Design review of a nanobody against an Emiliania huxleyi RING-type domain

The target is a RING-type domain-containing protein from Emiliania huxleyi.

Target sequence: MAPDLMETEDCCPLCMEDLDITERNFWPCKCGYQICLFCYRHIKEDLNGLCPACRTPYDDANVKLVTPDPQE

Starting nanobody, numbered sequentially along the chain: QVQLVESGGGLVQAGGSLRLSCAASGFTFPINIARWYRQAPGKEREWVAAISYRGGRTYYADSVKGRFTISRDNAKNTVYLQMNSLKPEDTAVYYCNVAELNSYPYLTEYWGQGTQVTVSA

Co-folded model of the target and the binder:
Amino acid sequence: MAPDLMETEDCCPLCMEDLDITERNFWPCKCGYQICLFCYRHIKEDLNGLCPACRTPYDDANVKLVTPDPQE
Amino acid sequence: QVQLVESGGGLVQAGGSLRLSCAASGFTFPINIARWYRQAPGKEREWVAAISYRGGRTYYADSVKGRFTISRDNAKNTVYLQMNSLKPEDTAVYYCNVAELNSYPYLTEYWGQGTQVTVSA
């Protein structure tokens, strides 16, 4: 059985680590592509600073800390 | 440039154990997801196991659950597959696969050349 569906629930798609309760509420991009804080920091500090899904530059001012319900 | 080299394969009797290693070499071994695949003669390549970057999650195909354990040592840039209670059905070439987060954030997959595992009755 391929791990694709079981692997994506409540884990970071870049490193596959568990998202804790804070990270499940952490939305760094308006497109809704959610990653853990460790990968977010790594992308901003060590890589090009772009969201992997939509390529929008990460900006702390655009981060949403909400429940999983849709924003707007 | 990342290169993956598998080792630890060989011939073993049914019920025996082997430990495979996948050593990464290159300048950088950044955040990655590591996997093992295998391919038996005349069959399609199949996924065996996966491990998250820090090892917080591991995943196994049903056919190997309880017998195989994936692990990693990031200080050594190495991923392991401990194979216990081996069966003739486990005979295959085993491949290491790494999905690496790179400078343009996307996952780039790398494959090793494979190591042969043969389990005799």

All structures and outcomes here are computed predictions, not assay results.

Variant 1 changes asparagine 32 to leucine in CDR1, and asparagine 102 to aspartate and proline 105 to threonine in CDR3. Asn32 has no consistent contact, Asn102 grazes target Leu47, and Pro105 rests on target Ile43 and Pro52. The prediction classes the variant as strongly affinity-enhancing, and all three edits are kept. Leu32 covers target Leu14 and Cys15, while Thr105 preserves proline's packing and adds hydrogen bonds to target Asn48 and, through its backbone, Arg55. Either could outweigh the packing that binder Ile31 loses.

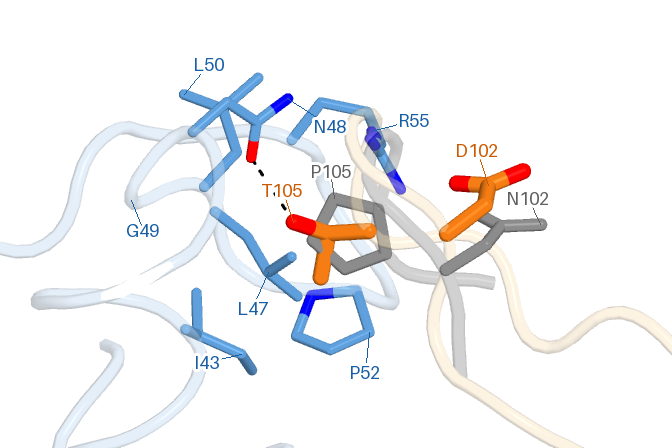
Proline 105 to threonine and asparagine 102 to aspartate, with old side chains gray, new ones orange, and target residues including Asn48 and Arg55 blue. Each close-up shows one of several predicted models, with close polar atoms joined by dashes; a bond that most other predictions lack is treated as absent in the text.

Variant 2 changes phenylalanine 29 to histidine and isoleucine 33 to lysine in CDR1, and tyrosine 53 to leucine in CDR2. The old residues touch, respectively, target His42, Asp46 and Leu47; Leu14 through Met16; and Cys15, Glu17 and Phe38. With these edits, predicted binding improves, and they carry forward. Lys33 hydrogen-bonds to the backbone of target Pro13, and Leu53 retains the backbone bonds while adding packing against target Glu17. Both plausibly help.

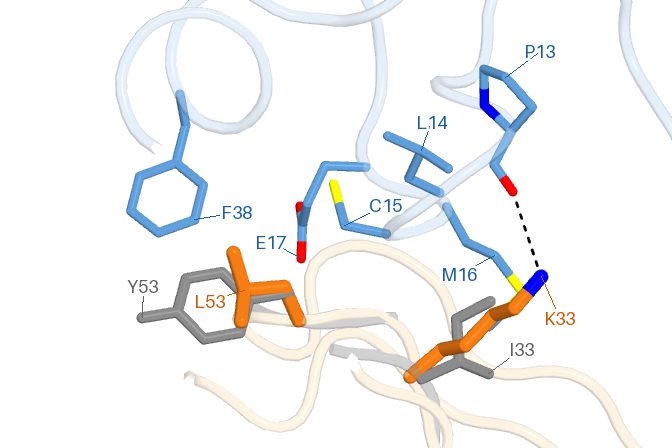
Isoleucine 33 to lysine and tyrosine 53 to leucine, near target Pro13 through Glu17.

Variant 3 changes leucine 32 to valine, serine 103 to arginine and tyrosine 104 to arginine. Leu32 lies against target Leu14 and Cys15, Ser103 skims target Leu47 and Asn48, and the Tyr104 backbone bonds to target Asn48 and Arg55. Modelled in complex, this seems a much weaker binder than the best design so far. The contacts are unchanged and do not explain it, though added positive charge near target Arg55 may be unfavorable.

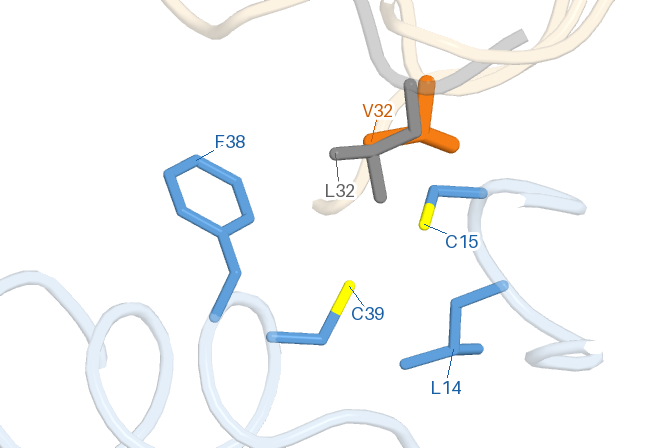
Leucine 32 to valine, near target Leu14 and Cys15.

Variant 4 changes proline 30 to glutamine, isoleucine 51 to proline and leucine 101 to tyrosine. Pro30 meets target Phe38 and His42, Ile51 grazes target Met16, and Leu101, in CDR3, sits on a hydrophobic patch of target Leu14, Ile43 and Leu47. With these edits engineered in, the target is expected to find the binder a far looser partner. Tyr101 leaves target Leu14 and bonds to Asn48 and the Leu50 backbone, while Gln30 loses most contact. Lost hydrophobic packing or backbone strain from Pro51 could be responsible.

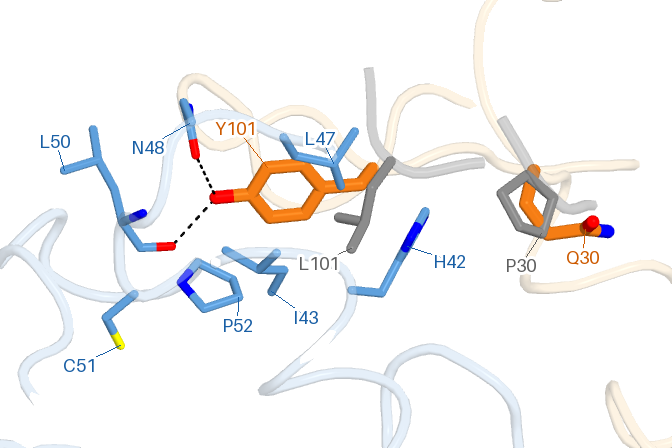
Leucine 101 to tyrosine and proline 30 to glutamine, near target His42, Ile43 and Asn48.

Variant 5 changes glycine 55 to threonine, leucine 101 to valine and threonine 105 to glutamine. The Gly55 backbone bonds to target Glu17, Leu101 fills the hydrophobic patch, and Thr105 touches target Ile43, Asn48, Pro52 and Arg55. The computed interaction loses much strength against the best design so far. No reliable pose emerges, so contacts cannot identify the cause.

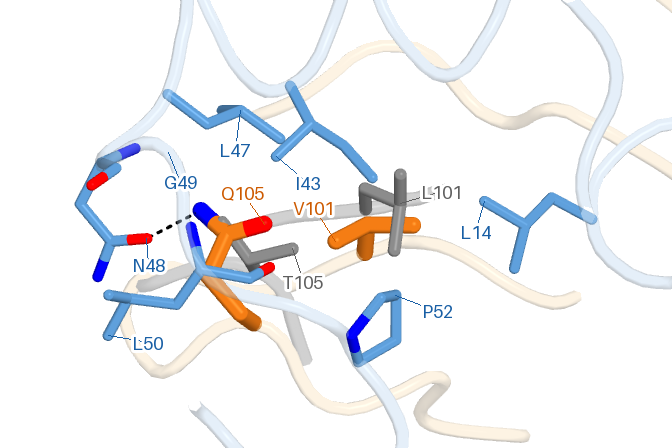
Threonine 105 to glutamine and leucine 101 to valine, near target Leu14, Ile43 and Pro52.

Variant 6 changes arginine 57 to asparagine, tyrosine 104 to glycine and threonine 105 to alanine. Arg57, in CDR2, forms a salt bridge with target Asp18 and touches Thr8 and Cys11; the other two bond to target Asn48 and Arg55. The predicted classification is affinity-neutral, and the edits are not kept. Asn57 hydrogen-bonds to target Asp18 and the Met16 backbone. Ala105 loses threonine's side-chain contacts, but the CDR3 backbone bonds survive, perhaps limiting the cost.

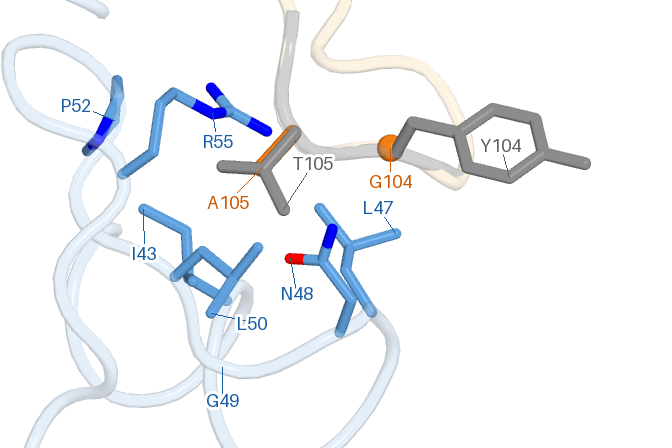
Threonine 105 to alanine and tyrosine 104 to glycine, near target Asn48, Pro52 and Arg55.

Variant 7 changes leucine 101 to methionine and aspartate 102 to glutamate. Leu101 occupies the hydrophobic patch, and Asp102 only brushes target Leu47. With these edits, predicted binding weakens sharply. Met101 additionally reaches target Cys39 and His42, but binder Thr105 loses target Ile43 and Asn48. The longer side chains may shift CDR3, so more contact need not mean better fit.

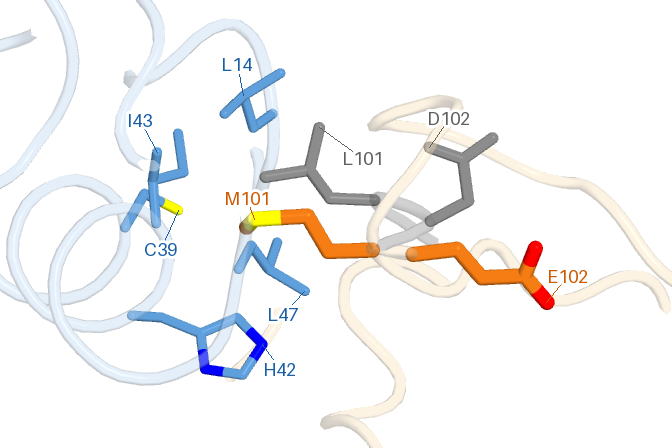
Leucine 101 to methionine and aspartate 102 to glutamate, near target Cys39, His42 and Leu47.

Variant 8 changes arginine 57 to histidine, tyrosine 59 to phenylalanine and leucine 101 to tryptophan. Arg57 pairs with target Asp18, Tyr59 touches target Met6, and Leu101 holds the hydrophobic patch. In the model, this appears a far weaker binder. Its placement is too uncertain to assign contacts, though tryptophan may be too bulky for the patch.

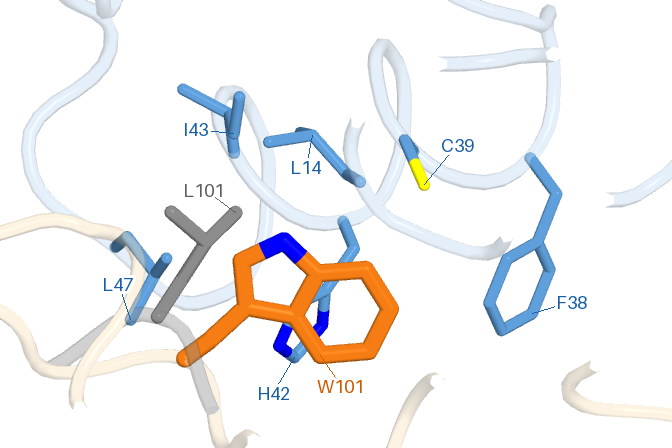
Leucine 101 to tryptophan, near target Leu14, Ile43 and Leu47.

Variant 9 changes histidine 29 to methionine, arginine 57 to histidine and tyrosine 104 to threonine. His29 leans on target His42 and Leu47, Arg57 pairs with target Asp18, and Tyr104 bonds through its backbone. Given these edits, the binder is predicted to be a looser partner. Met29 adds target Asp46 and Thr104 keeps the backbone bonds, but His57 trades the salt bridge for a hydrogen bond. Binder Lys33 and Leu107 also lose target Pro13 and Leu14, respectively, which may matter more, since variant 6 tolerates losing that bridge.

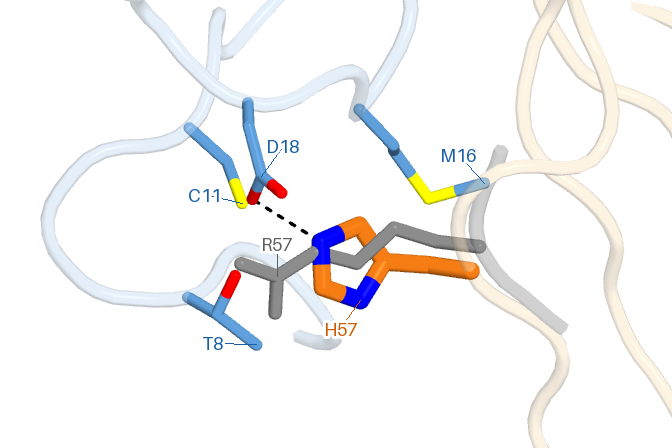
Arginine 57 to histidine, near target Cys11 and Asp18.

Variant 10 changes proline 30 to methionine, serine 103 to proline and threonine 105 to arginine. Pro30 meets target Phe38 and His42, Ser103 makes only glancing contact, and Thr105 nestles among target Ile43, Asn48 and Pro52. The modelled interaction falls far below the best design so far in strength. Met30 keeps proline's partners and Pro103 gains backbone bonds to target Asn48 and Arg55, but Arg105 finds no lasting contact. A long, positive side chain probably fits poorly beside target Arg55.

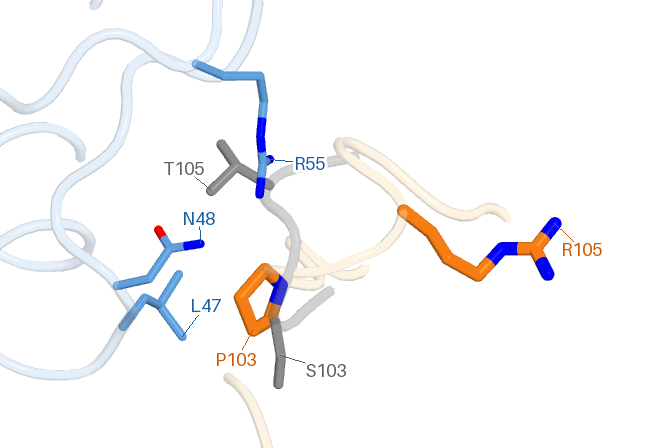
Threonine 105 to arginine and serine 103 to proline, near target Asn48 and Arg55, with the old binder laid onto the new pose.

Variant 11 changes isoleucine 51 to serine and leucine 53 to isoleucine. Ile51 grazes target Met16, while Leu53 touches target Phe38 and makes backbone bonds to Cys15 and Glu17. The prediction classes it as affinity-reducing. Neither new residue holds the target, and binder Gly56 loses its bond to target Glu17. Branching near the backbone at 53, or lost hydrophobic support at 51, may distort CDR2.

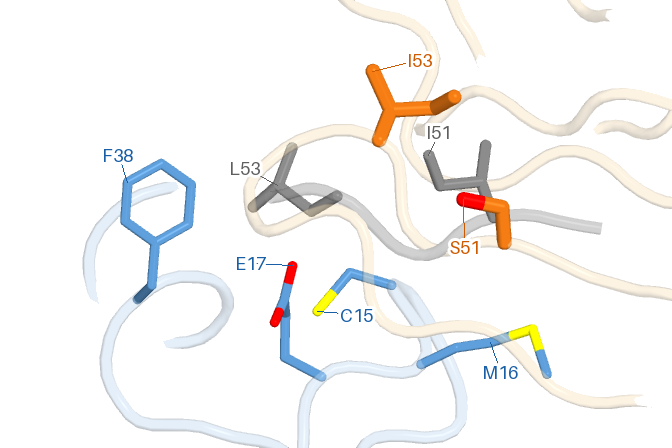
Leucine 53 to isoleucine and isoleucine 51 to serine, near target Cys15, Glu17 and Phe38.

Variant 12 changes arginine 35 to phenylalanine and arginine 57 to asparagine. Arg35, in CDR1, has no regular target partner, and Arg57 touches target Thr8, Cys11 and Asp18. With these edits, computed binding improves, and both are kept. Phe35 lightly touches target Leu5, Asn57 again bonds to target Met16 and Asp18, and binder Lys33 gains packing on target Leu14. Phe35 may help by supporting neighboring side chains, but neither edit is tested alone.

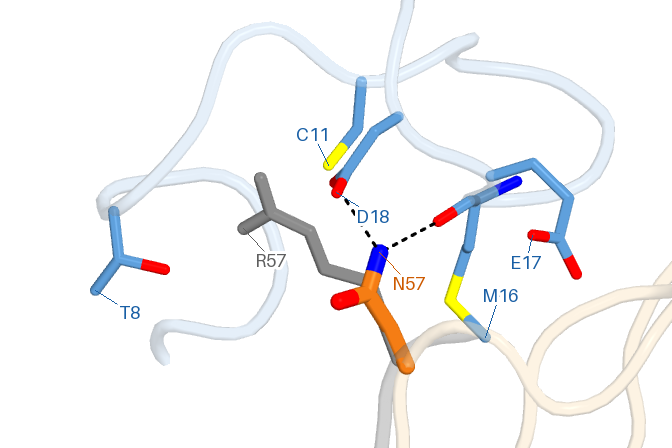
Arginine 57 to asparagine, near target Met16 and Asp18.

Variant 13 changes asparagine 57 to tryptophan, leucine 101 to glutamine and threonine 105 to tyrosine. Asn57 bonds to target Met16 and Asp18, while Leu101 and Thr105 both rest on target Ile43. As modelled, the variant seems a much weaker binder, with no dependable pose. A polar group on the hydrophobic patch and bulky rings replacing small hydrogen-bonding residues are both plausible causes.

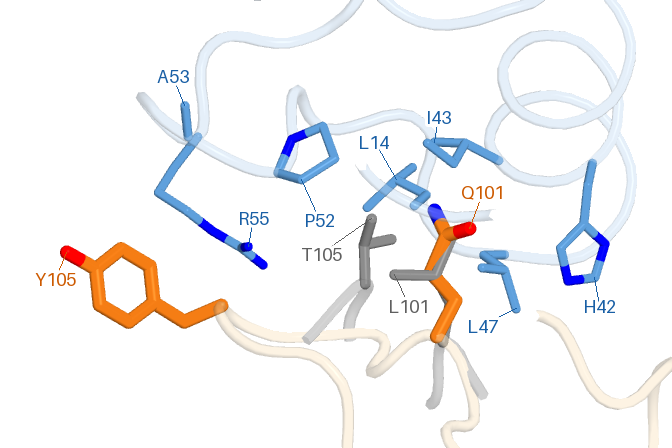
Threonine 105 to tyrosine and leucine 101 to glutamine, near target Ile43 and Pro52, with the variant laid onto the earlier design's pose.

Variant 14 changes lysine 33 to tyrosine, tyrosine 104 to glycine and threonine 105 to alanine. Lys33 bonds to target Pro13 and lies on Leu14 and Met16; the other two bond to target Asn48 and Arg55. If these edits are made, the target is expected to find the binder a looser partner. Binder Tyr33 keeps the packing but loses the hydrogen bond, and Ala105 retains only its backbone bond. Variant 6 tolerates the same CDR3 edits, which points to position 33, although Asn57 may have offset their cost there.

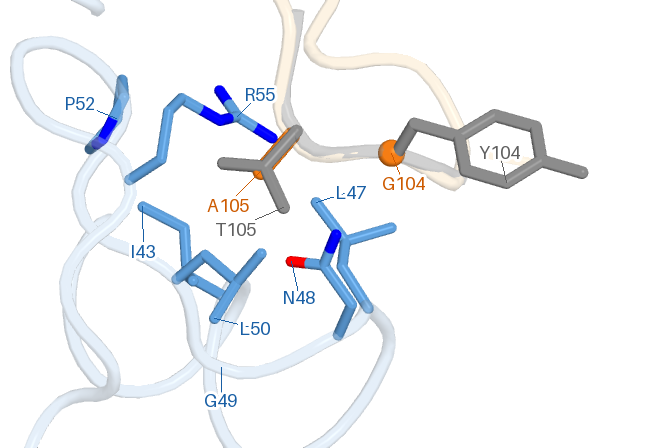
Threonine 105 to alanine and tyrosine 104 to glycine, near target Ile43, Asn48 and Arg55.

Variant 15 changes glycine 56 to serine and glutamate 100 to serine. The Gly56 backbone bonds to target Glu17, and Glu100 has no stable contact. The predicted interaction keeps about the strength of the best design so far, which stays in place. Ser56 still hydrogen-bonds to target Glu17 and Ser100 remains unengaged, which probably explains the tie.

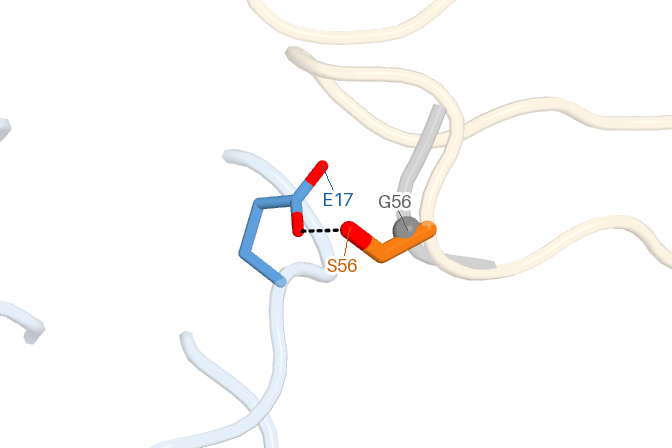
Glycine 56 to serine, beside target Glu17.

Variant 16 changes glycine 56 to arginine, leucine 101 to tyrosine and aspartate 102 to leucine. Gly56 bonds to target Glu17, Leu101 fills the hydrophobic patch, and Asp102 grazes target Leu47. The computed classification is strongly affinity-reducing. Arg56 touches target Glu17 without the hydrogen bond. Tyr101 gives up target Ile43 and Leu47 for Pro52, and Leu102 settling on target Leu47 apparently cannot compensate.

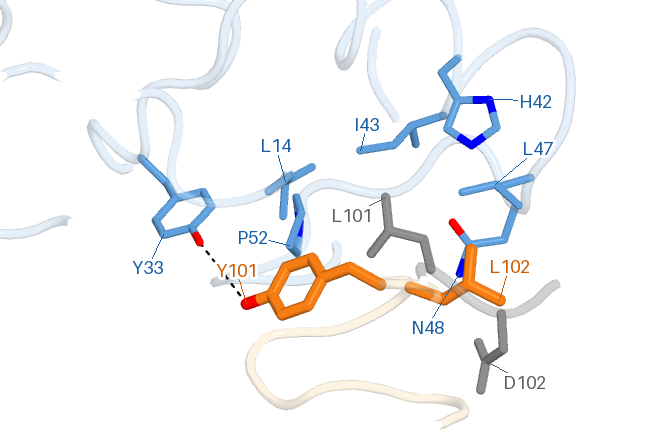
Leucine 101 to tyrosine and aspartate 102 to leucine, near target Leu14, Leu47 and Pro52.

The best design overall is variant 12, which also carries the edits of variants 1 and 2. It is predicted to bind far better than the starting nanobody, with moderate confidence in its modelled interface.

Final sequence: QVQLVESGGGLVQAGGSLRLSCAASGFTHPILKAFWYRQAPGKEREWVAAISLRGGNTYYADSVKGRFTISRDNAKNTVYLQMNSLKPEDTAVYYCNVAELDSYTYLTEYWGQGTQVTVSA

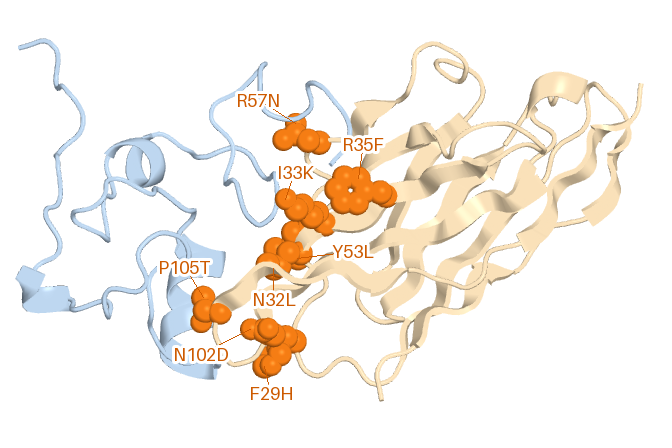
The whole final complex, with the target pale blue, the binder pale orange, and side chains that differ from the start as orange spheres.

The predictions favor leucine at binder position 101, spanning target Leu14, Ile43 and Leu47. Every variant replacing it fares far worse, though always alongside other edits. They also favor a small residue at 105, preferably threonine, which both packs on target Ile43 and Pro52 and bonds to Asn48. Binder position 104 contributes mainly through its backbone.

Along target Pro13 through Asp18, the favored binder has hydrophobic leucines at 32 and 53, lysine at 33 to reach the target backbone, and a CDR2 loop from 52 to 56 that surrounds target Glu17 with hydrogen bonds. Asparagine at 57, together with phenylalanine at 35, is preferred to the original arginines, so the salt bridge appears dispensable. Serine is tolerated at 56 and 100. With the caution that the edits come in groups, the predictions argue against changing the size or polarity of 101, placing large side chains at 105, adding arginines at 103 and 104, and making edits at 51 or 53 that disturb the CDR2 backbone.